# Recognition of ribosomal protein uL23 by an antibody Fv

The target was large ribosomal subunit protein uL23 from *Ruegeria pomeroyi*: MSAKAQHYDVIRKPIITEKSTMASENGAVVFEVSIDSNKPQIKEAVESLFGVKVKAVNTTITKGKVKRFRGQLGKRKDVKKAYVTLEEGNTIDVSTGL

The starting Fv, with each chain numbered sequentially: VH: QVQLVQSGAEVKKPGSSVKVSCKASGYTIKNSLMHWVRQAPGQGLEWIGYIFPILGSTEYNQKFKDKATITADESTNTAYMELSSLRSEDTAVYYCARGFIPLNYWGQGTLVTVSS VL: DIQMTQSPSTLSASVGDRVTITCSASSSVYYLHWYQQKPGKAPKLLIYTTSKLASGVPARFSGSGSGTEFTLTISSLQPDDFATYYCHQLNGLPLTFGQGTKVEVK

The predicted pose of the binder on its target:
Amino acid sequence: MSAKAQHYDVIRKPIITEKSTMASENGAVVFEVSIDSNKPQIKEAVESLFGVKVKAVNTTITKGKVKRFRGQLGKRKDVKKAYVTLEEGNTIDVSTGL
Amino acid sequence: QVQLVQSGAEVKKPGSSVKVSCKASGYTIKNSLMHWVRQAPGQGLEWIGYIFPILGSTEYNQKFKDKATITADESTNTAYMELSSLRSEDTAVYYCARGFIPLNYWGQGTLVTVSS
Amino acid sequence: DIQMTQSPSTLSASVGDRVTITCSASSSVYYLHWYQQKPGKAPKLLIYTTSKLASGVPARFSGSGSGTEFTLTISSLQPDDFATYYCHQLNGLPLTFGQGTKVEVK
Repeated sequence: MSAKAQHYDVIRKPIITEKSTMASENGAVVFEVSIDSNKPQIKEAVESLFGVKVKAVNTTITKGKVKRFRGQLGKRKDVKKAYVTLEEGNTIDVSTGL
Repeated sequence: QVQLVQSGAEVKKPGSSVKVSCKASGYTIKNSLMHWVRQAPGQGLEWIGYIFPILGSTEYNQKFKDKATITADESTNTAYMELSSLRSEDTAVYYCARGFIPLNYWGQGTLVTVSS
Repeated sequence: DIQMTQSPSTLSASVGDRVTITCSASSSVYYLHWYQQKPGKAPKLLIYTTSKLASGVPARFSGSGSGTEFTLTISSLQPDDFATYYCHQLNGLPLTFGQGTKVEVK
């Protein structure tokens, strides 16, 4: 499957946090993903973009904070994170540029 | 083999800008994080930020958010960091480094000297 | 931000000494990495994920620790080991380094 523009719309950026670092011990990489994406779309996008095989996808949503600015209500966007577990022998970023 | 080769030393006046390059060989920068780290004379290491070119995403240390701009050119396999509004305190060696967990390849460093 | 504090800042030692460097994090970190830097050179990865030796690193180097307290140990210091050592966390942004420990000739 070739990479398409919509795959770049699904996978937004890598997440580097304590929880994402803990996930790497189990062969997982964490991405911020489109709020509208589902697990099959995330799997397809990761496999297509990075040329890897995905074993599992788990997602979480972090709710956006509500803030006031000059008396007007504003809400930050909800953030969806995907914990993407790779099949054995598959890596992203640290695959050494083979 | 992976190598990161940075542009040469720069001497700049306060208020100017500089763009440091980091050309990669042995891999394609598109698929990997590229970090920038600085080291002022006699000081330790400070993380500036990274770019993940395949996603077009960047992250910056808040300290450098208004100072540094990190970009990449996939066609030349080169990452860049531009420093603006240079001050004498920006005098440092600037490194590019590749990796996610861990940072396993480093450029040779680029000395940027800011003096009047 | 996670602050990384190394102890000591400078250490005078002789060849053959056992050298211990500690790194304290201001909050819990899962992995800790160690870098070696010699004058005029880029940092070199020494230990990753707390205890794993990077390729080509001699067995006299070891790392341990968890939570907020981590240790780099050189079991028998060699002439090649006089350098500055940095701990580094990738658990959260901004990524941070310890201030460094310079190991110098006694």

All structures and outcomes here were computed predictions, not laboratory measurements.

## H:L55P, H:F100Y and L:Y30N

In the heavy chain (H:), H:L55 lay against target residues I11, K13 and F31, and H:F100 against I16 and V94. In the light chain (L:), L:Y30 met the target's M22.

The mutant was predicted to bind far less avidly than the starting design, the current lead. It had no reliable pose. Proline may have distorted CDR-H2, or asparagine covered M22 poorly.

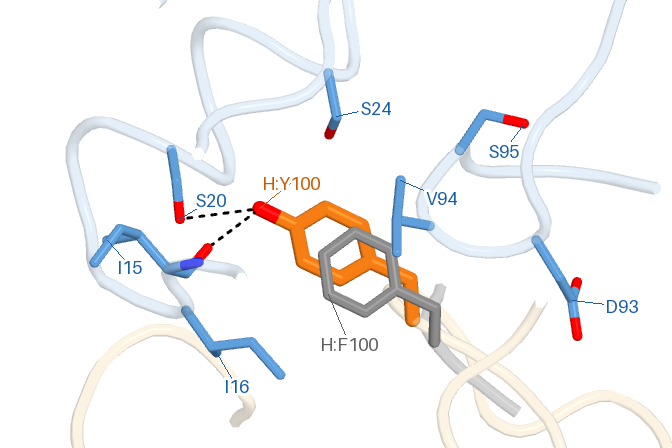
H:F100Y near target I16, S20 and V94, with the old side chain gray, the new orange and target residues blue. Dashes in these pictures mark polar contacts in a single prediction; the description keeps to bonds found in a majority of the models.

## H:I54V, H:P102I and L:G92Y

H:I54 rested on the target's helical L49 and F50. H:P102 made no lasting contact, and L:G92 grazed I16.

Given these changes, the binder was expected to bind worse. Its placement was uncertain, leaving lost hydrophobic coverage and altered loop shapes as possible causes.

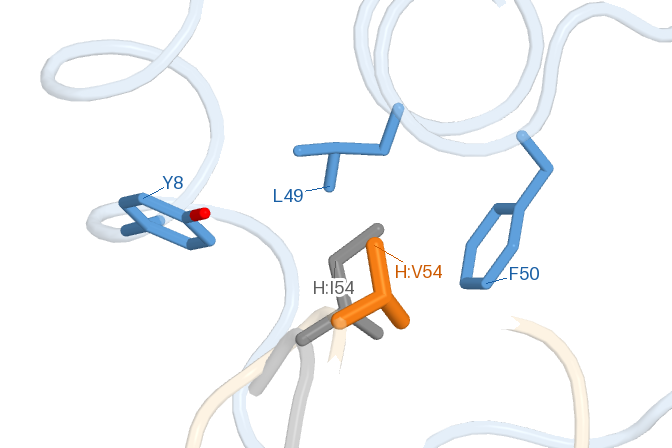
H:I54V beside target L49 and F50.

## H:G99I, L:Y30E and L:L90E

H:G99 had no persistent contact, L:Y30 met M22, and the L:L90 backbone hydrogen-bonded to T21.

Computed against the current lead, the outcome was strongly negative for binding. No dependable pose emerged. The glutamates may have been repelled by target E18 and E25, or isoleucine may have crowded CDR-H3.

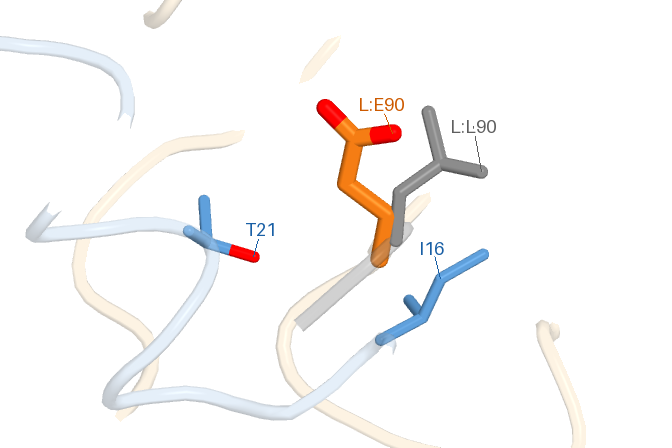
L:L90E, overlaid on the earlier pose, near target I16 and T21.

## H:S57Y and L:Y31L

H:S57 touched K13, while L:Y31 lay across T21 and E25.

The variant was predicted to bind about as well as the current lead, which stayed. H:Y57 added P14, but L:L31 kept only T21, and the H:E59 salt bridge to K13 disappeared. Gains and losses may have cancelled.

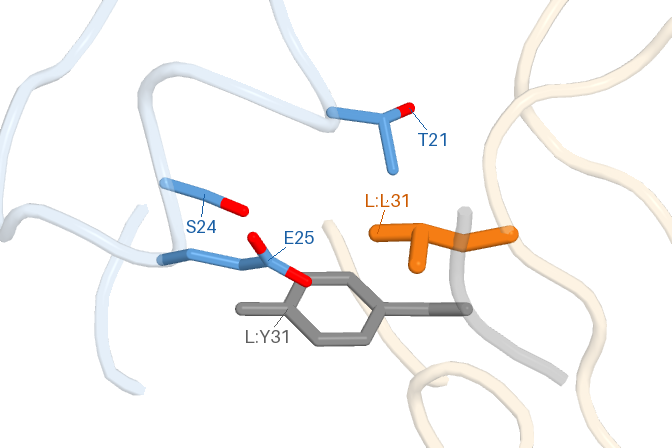
L:Y31L beside target T21 and E25.

## H:F52L and L:G92T

H:F52 sat against P14 and F50, and L:G92 brushed I16.

The mutant was expected to bind much as the current lead did, and was set aside. H:L52 exchanged F50 for V94, L:T92 made no stable contact, and H:L55 lost F31. Leucine apparently supplied enough hydrophobic surface beside P14.

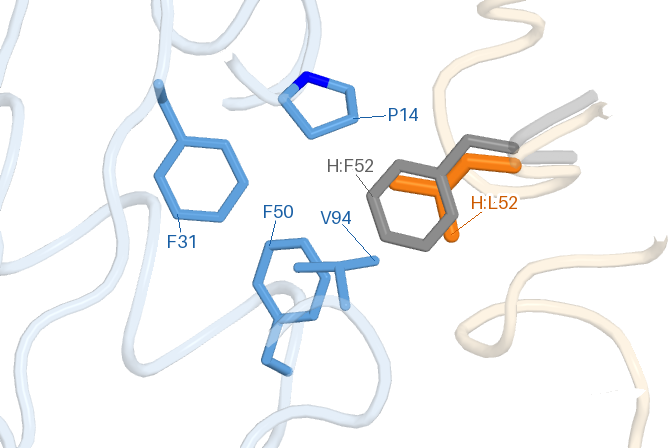
H:F52L among target P14, F50 and V94.

## H:F52L, H:L55R and L:L93R

H:F52 covered P14 and F50, H:L55 met I11, K13 and F31, and L:L93 skimmed I16.

With these changes, the binder was predicted to bind far worse. It could not be placed reliably. Since H:F52L had been tolerated, suspicion fell on the arginines, which brought charge near hydrophobic residues and K13.

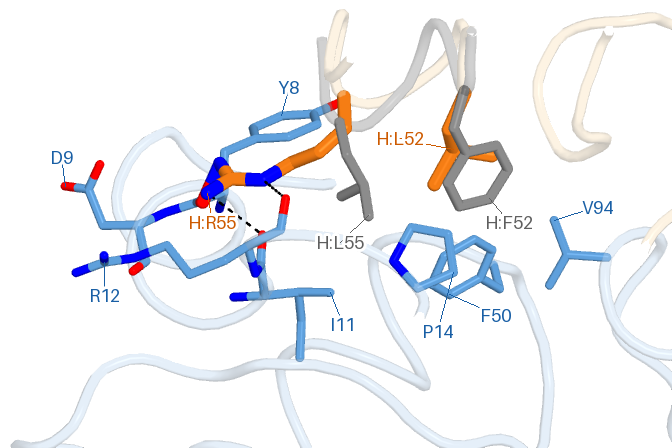
H:L55R and H:F52L near target I11, P14 and F50.

## H:F100Y, L:S28G and L:Y31F

H:F100 contacted I16 and V94, L:S28 grazed E18, and L:Y31 met T21 and E25.

The computed outcome was flat for binding, so the current lead stood. H:Y100 added S95 and hydrogen bonds to S20 and the I15 backbone. L:F31 kept the tyrosine's partners, while L:G28 had no lasting contact. The new bonds perhaps only repaid the cost of displacing water.

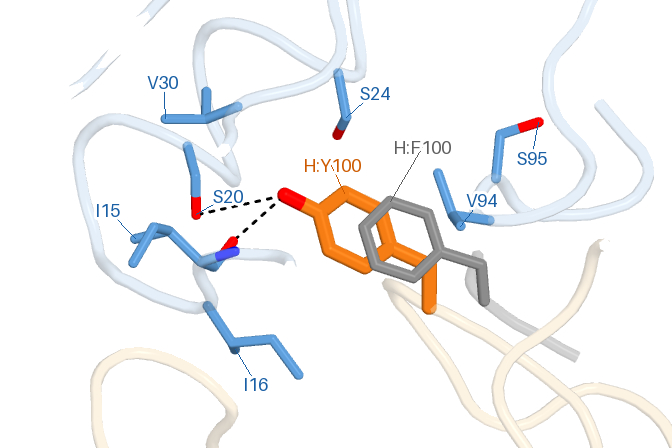
H:F100Y among target I15, I16, S20 and V94.

## H:S57Y, H:I101Y and L:L93Y

H:S57 touched K13. H:I101 only just reached S24, as L:L93 did I16.

The variant was predicted to bind more avidly and became the current lead. In a shifted pose, H:Y101 contacted I16, S20, T21, S24 and T96 and hydrogen-bonded to the S20 backbone. H:Y57 covered K13 and P14, L:Y93 met T17, and H:R98 and H:N104 gained S95. The H:E59 salt bridge, H:L55's contact with F31 and L:Y30's with M22 were lost. H:Y101 plausibly helped by pairing a broad ring with a hydroxyl suited to this partly polar helix, though its effect was not isolated.

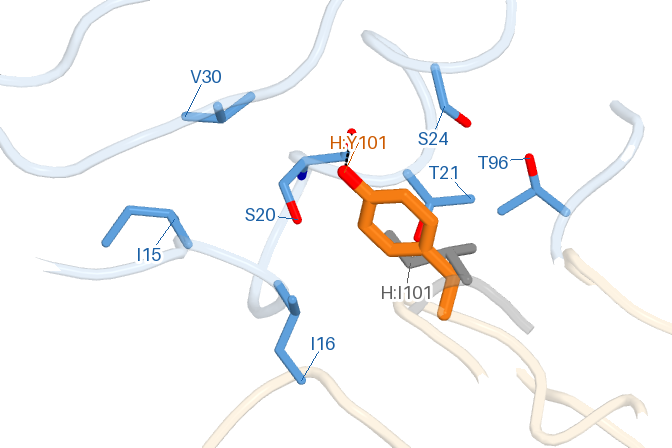
H:I101Y near target I16, S20, T21 and S24, with the old binder overlaid on the new pose.

## H:S32N, H:F100W and L:Y31P

H:S32 hydrogen-bonded to D93. H:F100 touched I16 and D93, bonding to the latter through its backbone. L:Y31 met K19, T21 and M22.

The mutant was predicted to bind more avidly, and the changes were kept. H:N32 bonded to both the side chain and backbone of D93, while H:W100 spread over P14, I16, F31 and V94. L:P31 retained T21 and L:Y30 regained M22, although H:R98 and H:N104 left S95. The larger indole may have filled the hydrophobic patch better, with the amide securing its polar edge.

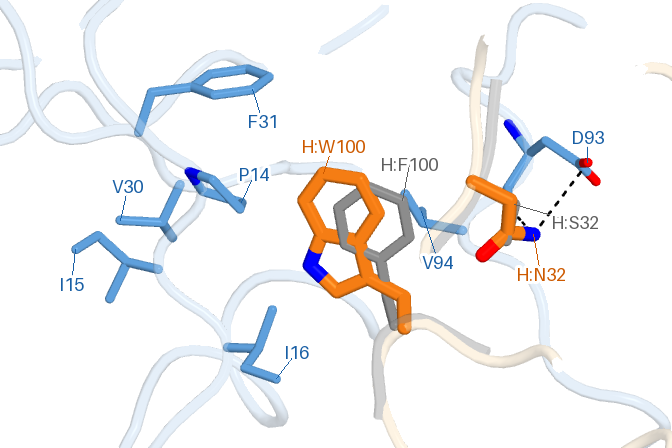
H:F100W and H:S32N among target P14, I16, F31 and D93.

## H:N31R and L:L90I

H:N31 lightly touched F50, I92 and D93. L:L90 shared a backbone hydrogen bond with E18.

Given this pair, the binder was expected to bind better, and it became the current lead. H:R31 lay against F50 and bonded to the L49 and F50 backbones, probably because exposed carbonyls at a helix end suit arginine. L:I90 made only glancing contacts, and L:N91 took over the E18 bond. E25 gained a hydrogen bond from L:Y30 but lost its salt bridge to L:K52.

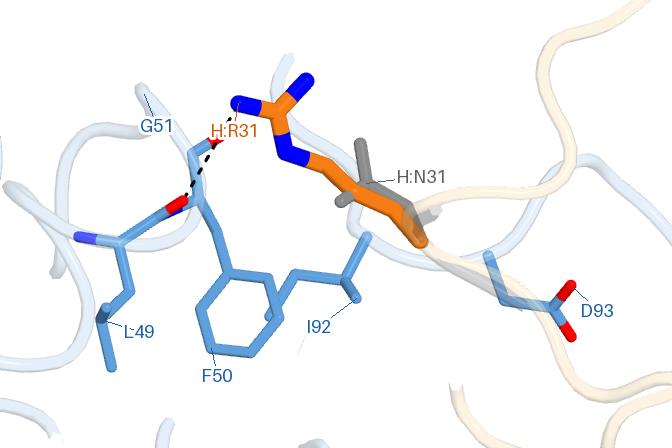
H:N31R beside target L49 and F50.

## H:L33F, H:Y50R and L:G92Y

H:L33 rested on I16, H:Y50 on P14 and I16, and L:G92 brushed T17.

Computed against the current lead, the outcome was strongly negative for binding. H:F33 met P14 instead, H:R50 scarcely reached I16, and L:Y92 found no steady partner. H:Y101 lost S20, and L:N91 its E18 bond. Disrupted hydrophobic coverage of I16 was a plausible cause.

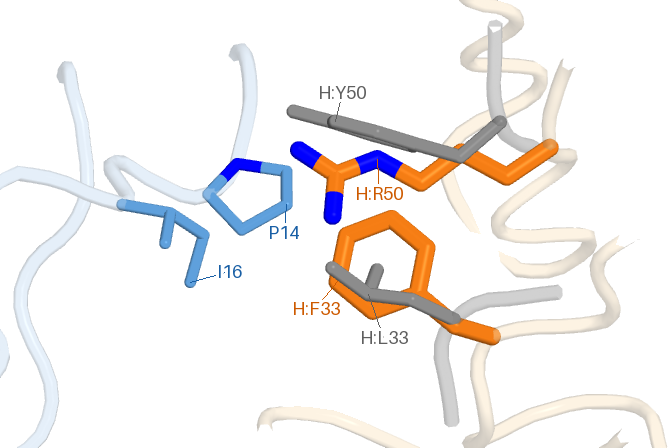
H:L33F and H:Y50R beside target P14 and I16.

## L:K52D and L:G92N

L:K52 now only grazed E25, as L:G92 did T17.

The variant was predicted to bind about as well as the current lead, and was not adopted. L:D52 had no lasting contact, and L:N92 skimmed T17 and E18. Both positions seemed too peripheral for these changes to matter.

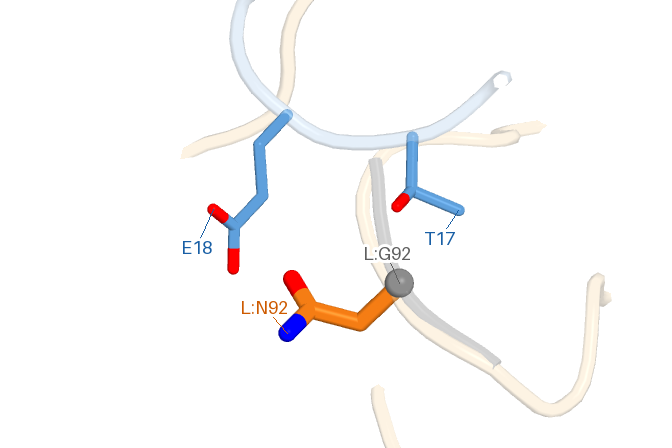
L:G92N near target T17 and E18.

## H:F52L and H:R98L

H:F52 lay on P14 and F50, and H:R98 brushed S95.

The mutant was expected to bind more avidly and became the current lead. H:L52 kept both partners, while H:L98 had no stable contact. H:W100 gained F50 and a backbone bond to D93, and H:Y27 reached V94, though H:Y101 lost T21 and its bond to the S20 backbone. The smaller leucine at H:52 may have made room for tryptophan, which would fit its earlier neutral showing alongside H:F100. H:R98L could also have contributed indirectly.

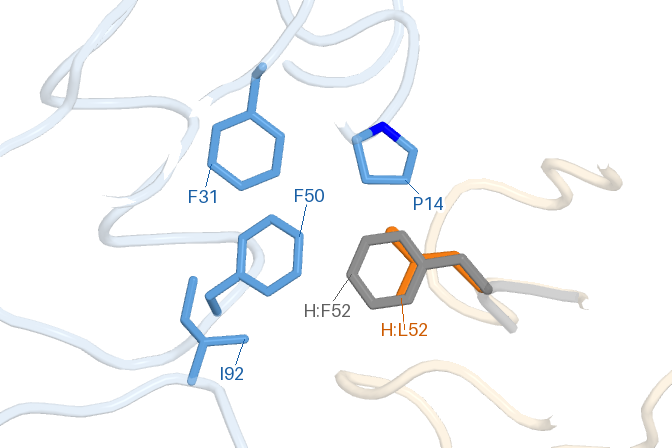
H:F52L among target P14, F31 and F50.

## H:Y57N and H:Y101Q

H:Y57 covered K13 and P14. H:Y101 lay against I16, S20 and S24, hydrogen-bonding to S20.

With these changes, the binder was predicted to bind worse. H:N57 kept its partners and the H:E59 salt bridge returned, but H:Q101 made only a backbone bond to D93. H:Y50 lost P14, and L:Y30 lost M22 and E25. Removing the ring at H:101 probably loosened the modelled hold on the helix.

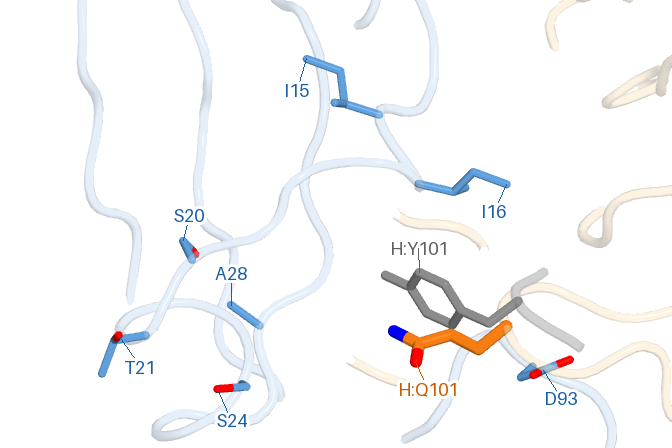
H:Y101Q near target I16, S20, S24 and D93.

## H:I54D, H:Y57D and H:Y101L

H:I54 contacted L49 and F50, H:Y57 met K13 and P14, and H:Y101 engaged I16, S20 and S24.

The computed outcome was strongly negative for binding, with no trustworthy pose. Aspartate probably suited the oily L49 and F50 surface poorly, and leucine lacked tyrosine's reach and hydroxyl.

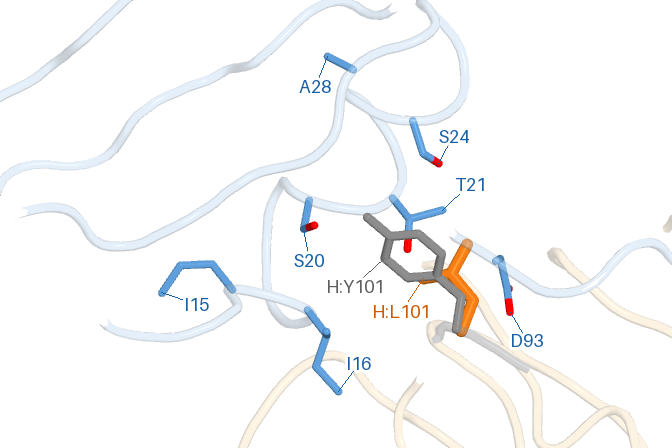
H:Y101L, overlaid on the earlier pose, near target I16, S20 and S24.

## What the target favored

The best design carried H:N31R, H:S32N, H:F52L, H:S57Y, H:R98L, H:F100W, H:I101Y, L:Y31P, L:L90I and L:L93Y. It had a confidently modelled interface and was predicted to bind far better than the start.

Its sequence was: VH: QVQLVQSGAEVKKPGSSVKVSCKASGYTIKRNLMHWVRQAPGQGLEWIGYILPILGYTEYNQKFKDKATITADESTNTAYMELSSLRSEDTAVYYCALGWYPLNYWGQGTLVTVSS VL: DIQMTQSPSTLSASVGDRVTITCSASSSVYPLHWYQQKPGKAPKLLIYTTSKLASGVPARFSGSGSGTEFTLTISSLQPDDFATYYCHQINGYPLTFGQGTKVEVK

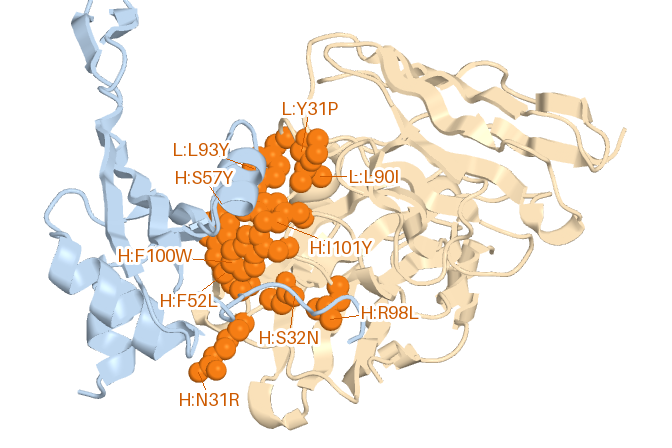
The final complex, with the target pale blue, the binder pale orange and changed side chains as orange spheres.

Although changes were always tested in groups, the predictions favored hydrophobic coverage of target P14, I16, F31 and F50. H:W100 supplied a large ring, surrounded by H:L33, H:Y50 and the compact H:L52, while aliphatic H:I54 and H:L55 covered L49 and I11. H:Y57 and L:Y93 extended contact to K13 and T17.

At the polar rim, they favored side chains combining surface with hydrogen bonding: H:Y101 at S20, L:Y30 at M22 and E25, H:N32 at D93, and H:R31 at the L49 backbone. The K13 salt bridge appeared dispensable.

The predictions disfavored combinations that put charge at H:50, H:54, H:55 or L:93, glutamate at L:30 and L:90, proline at H:55 or tyrosine at L:92, and those that removed the ring from H:101.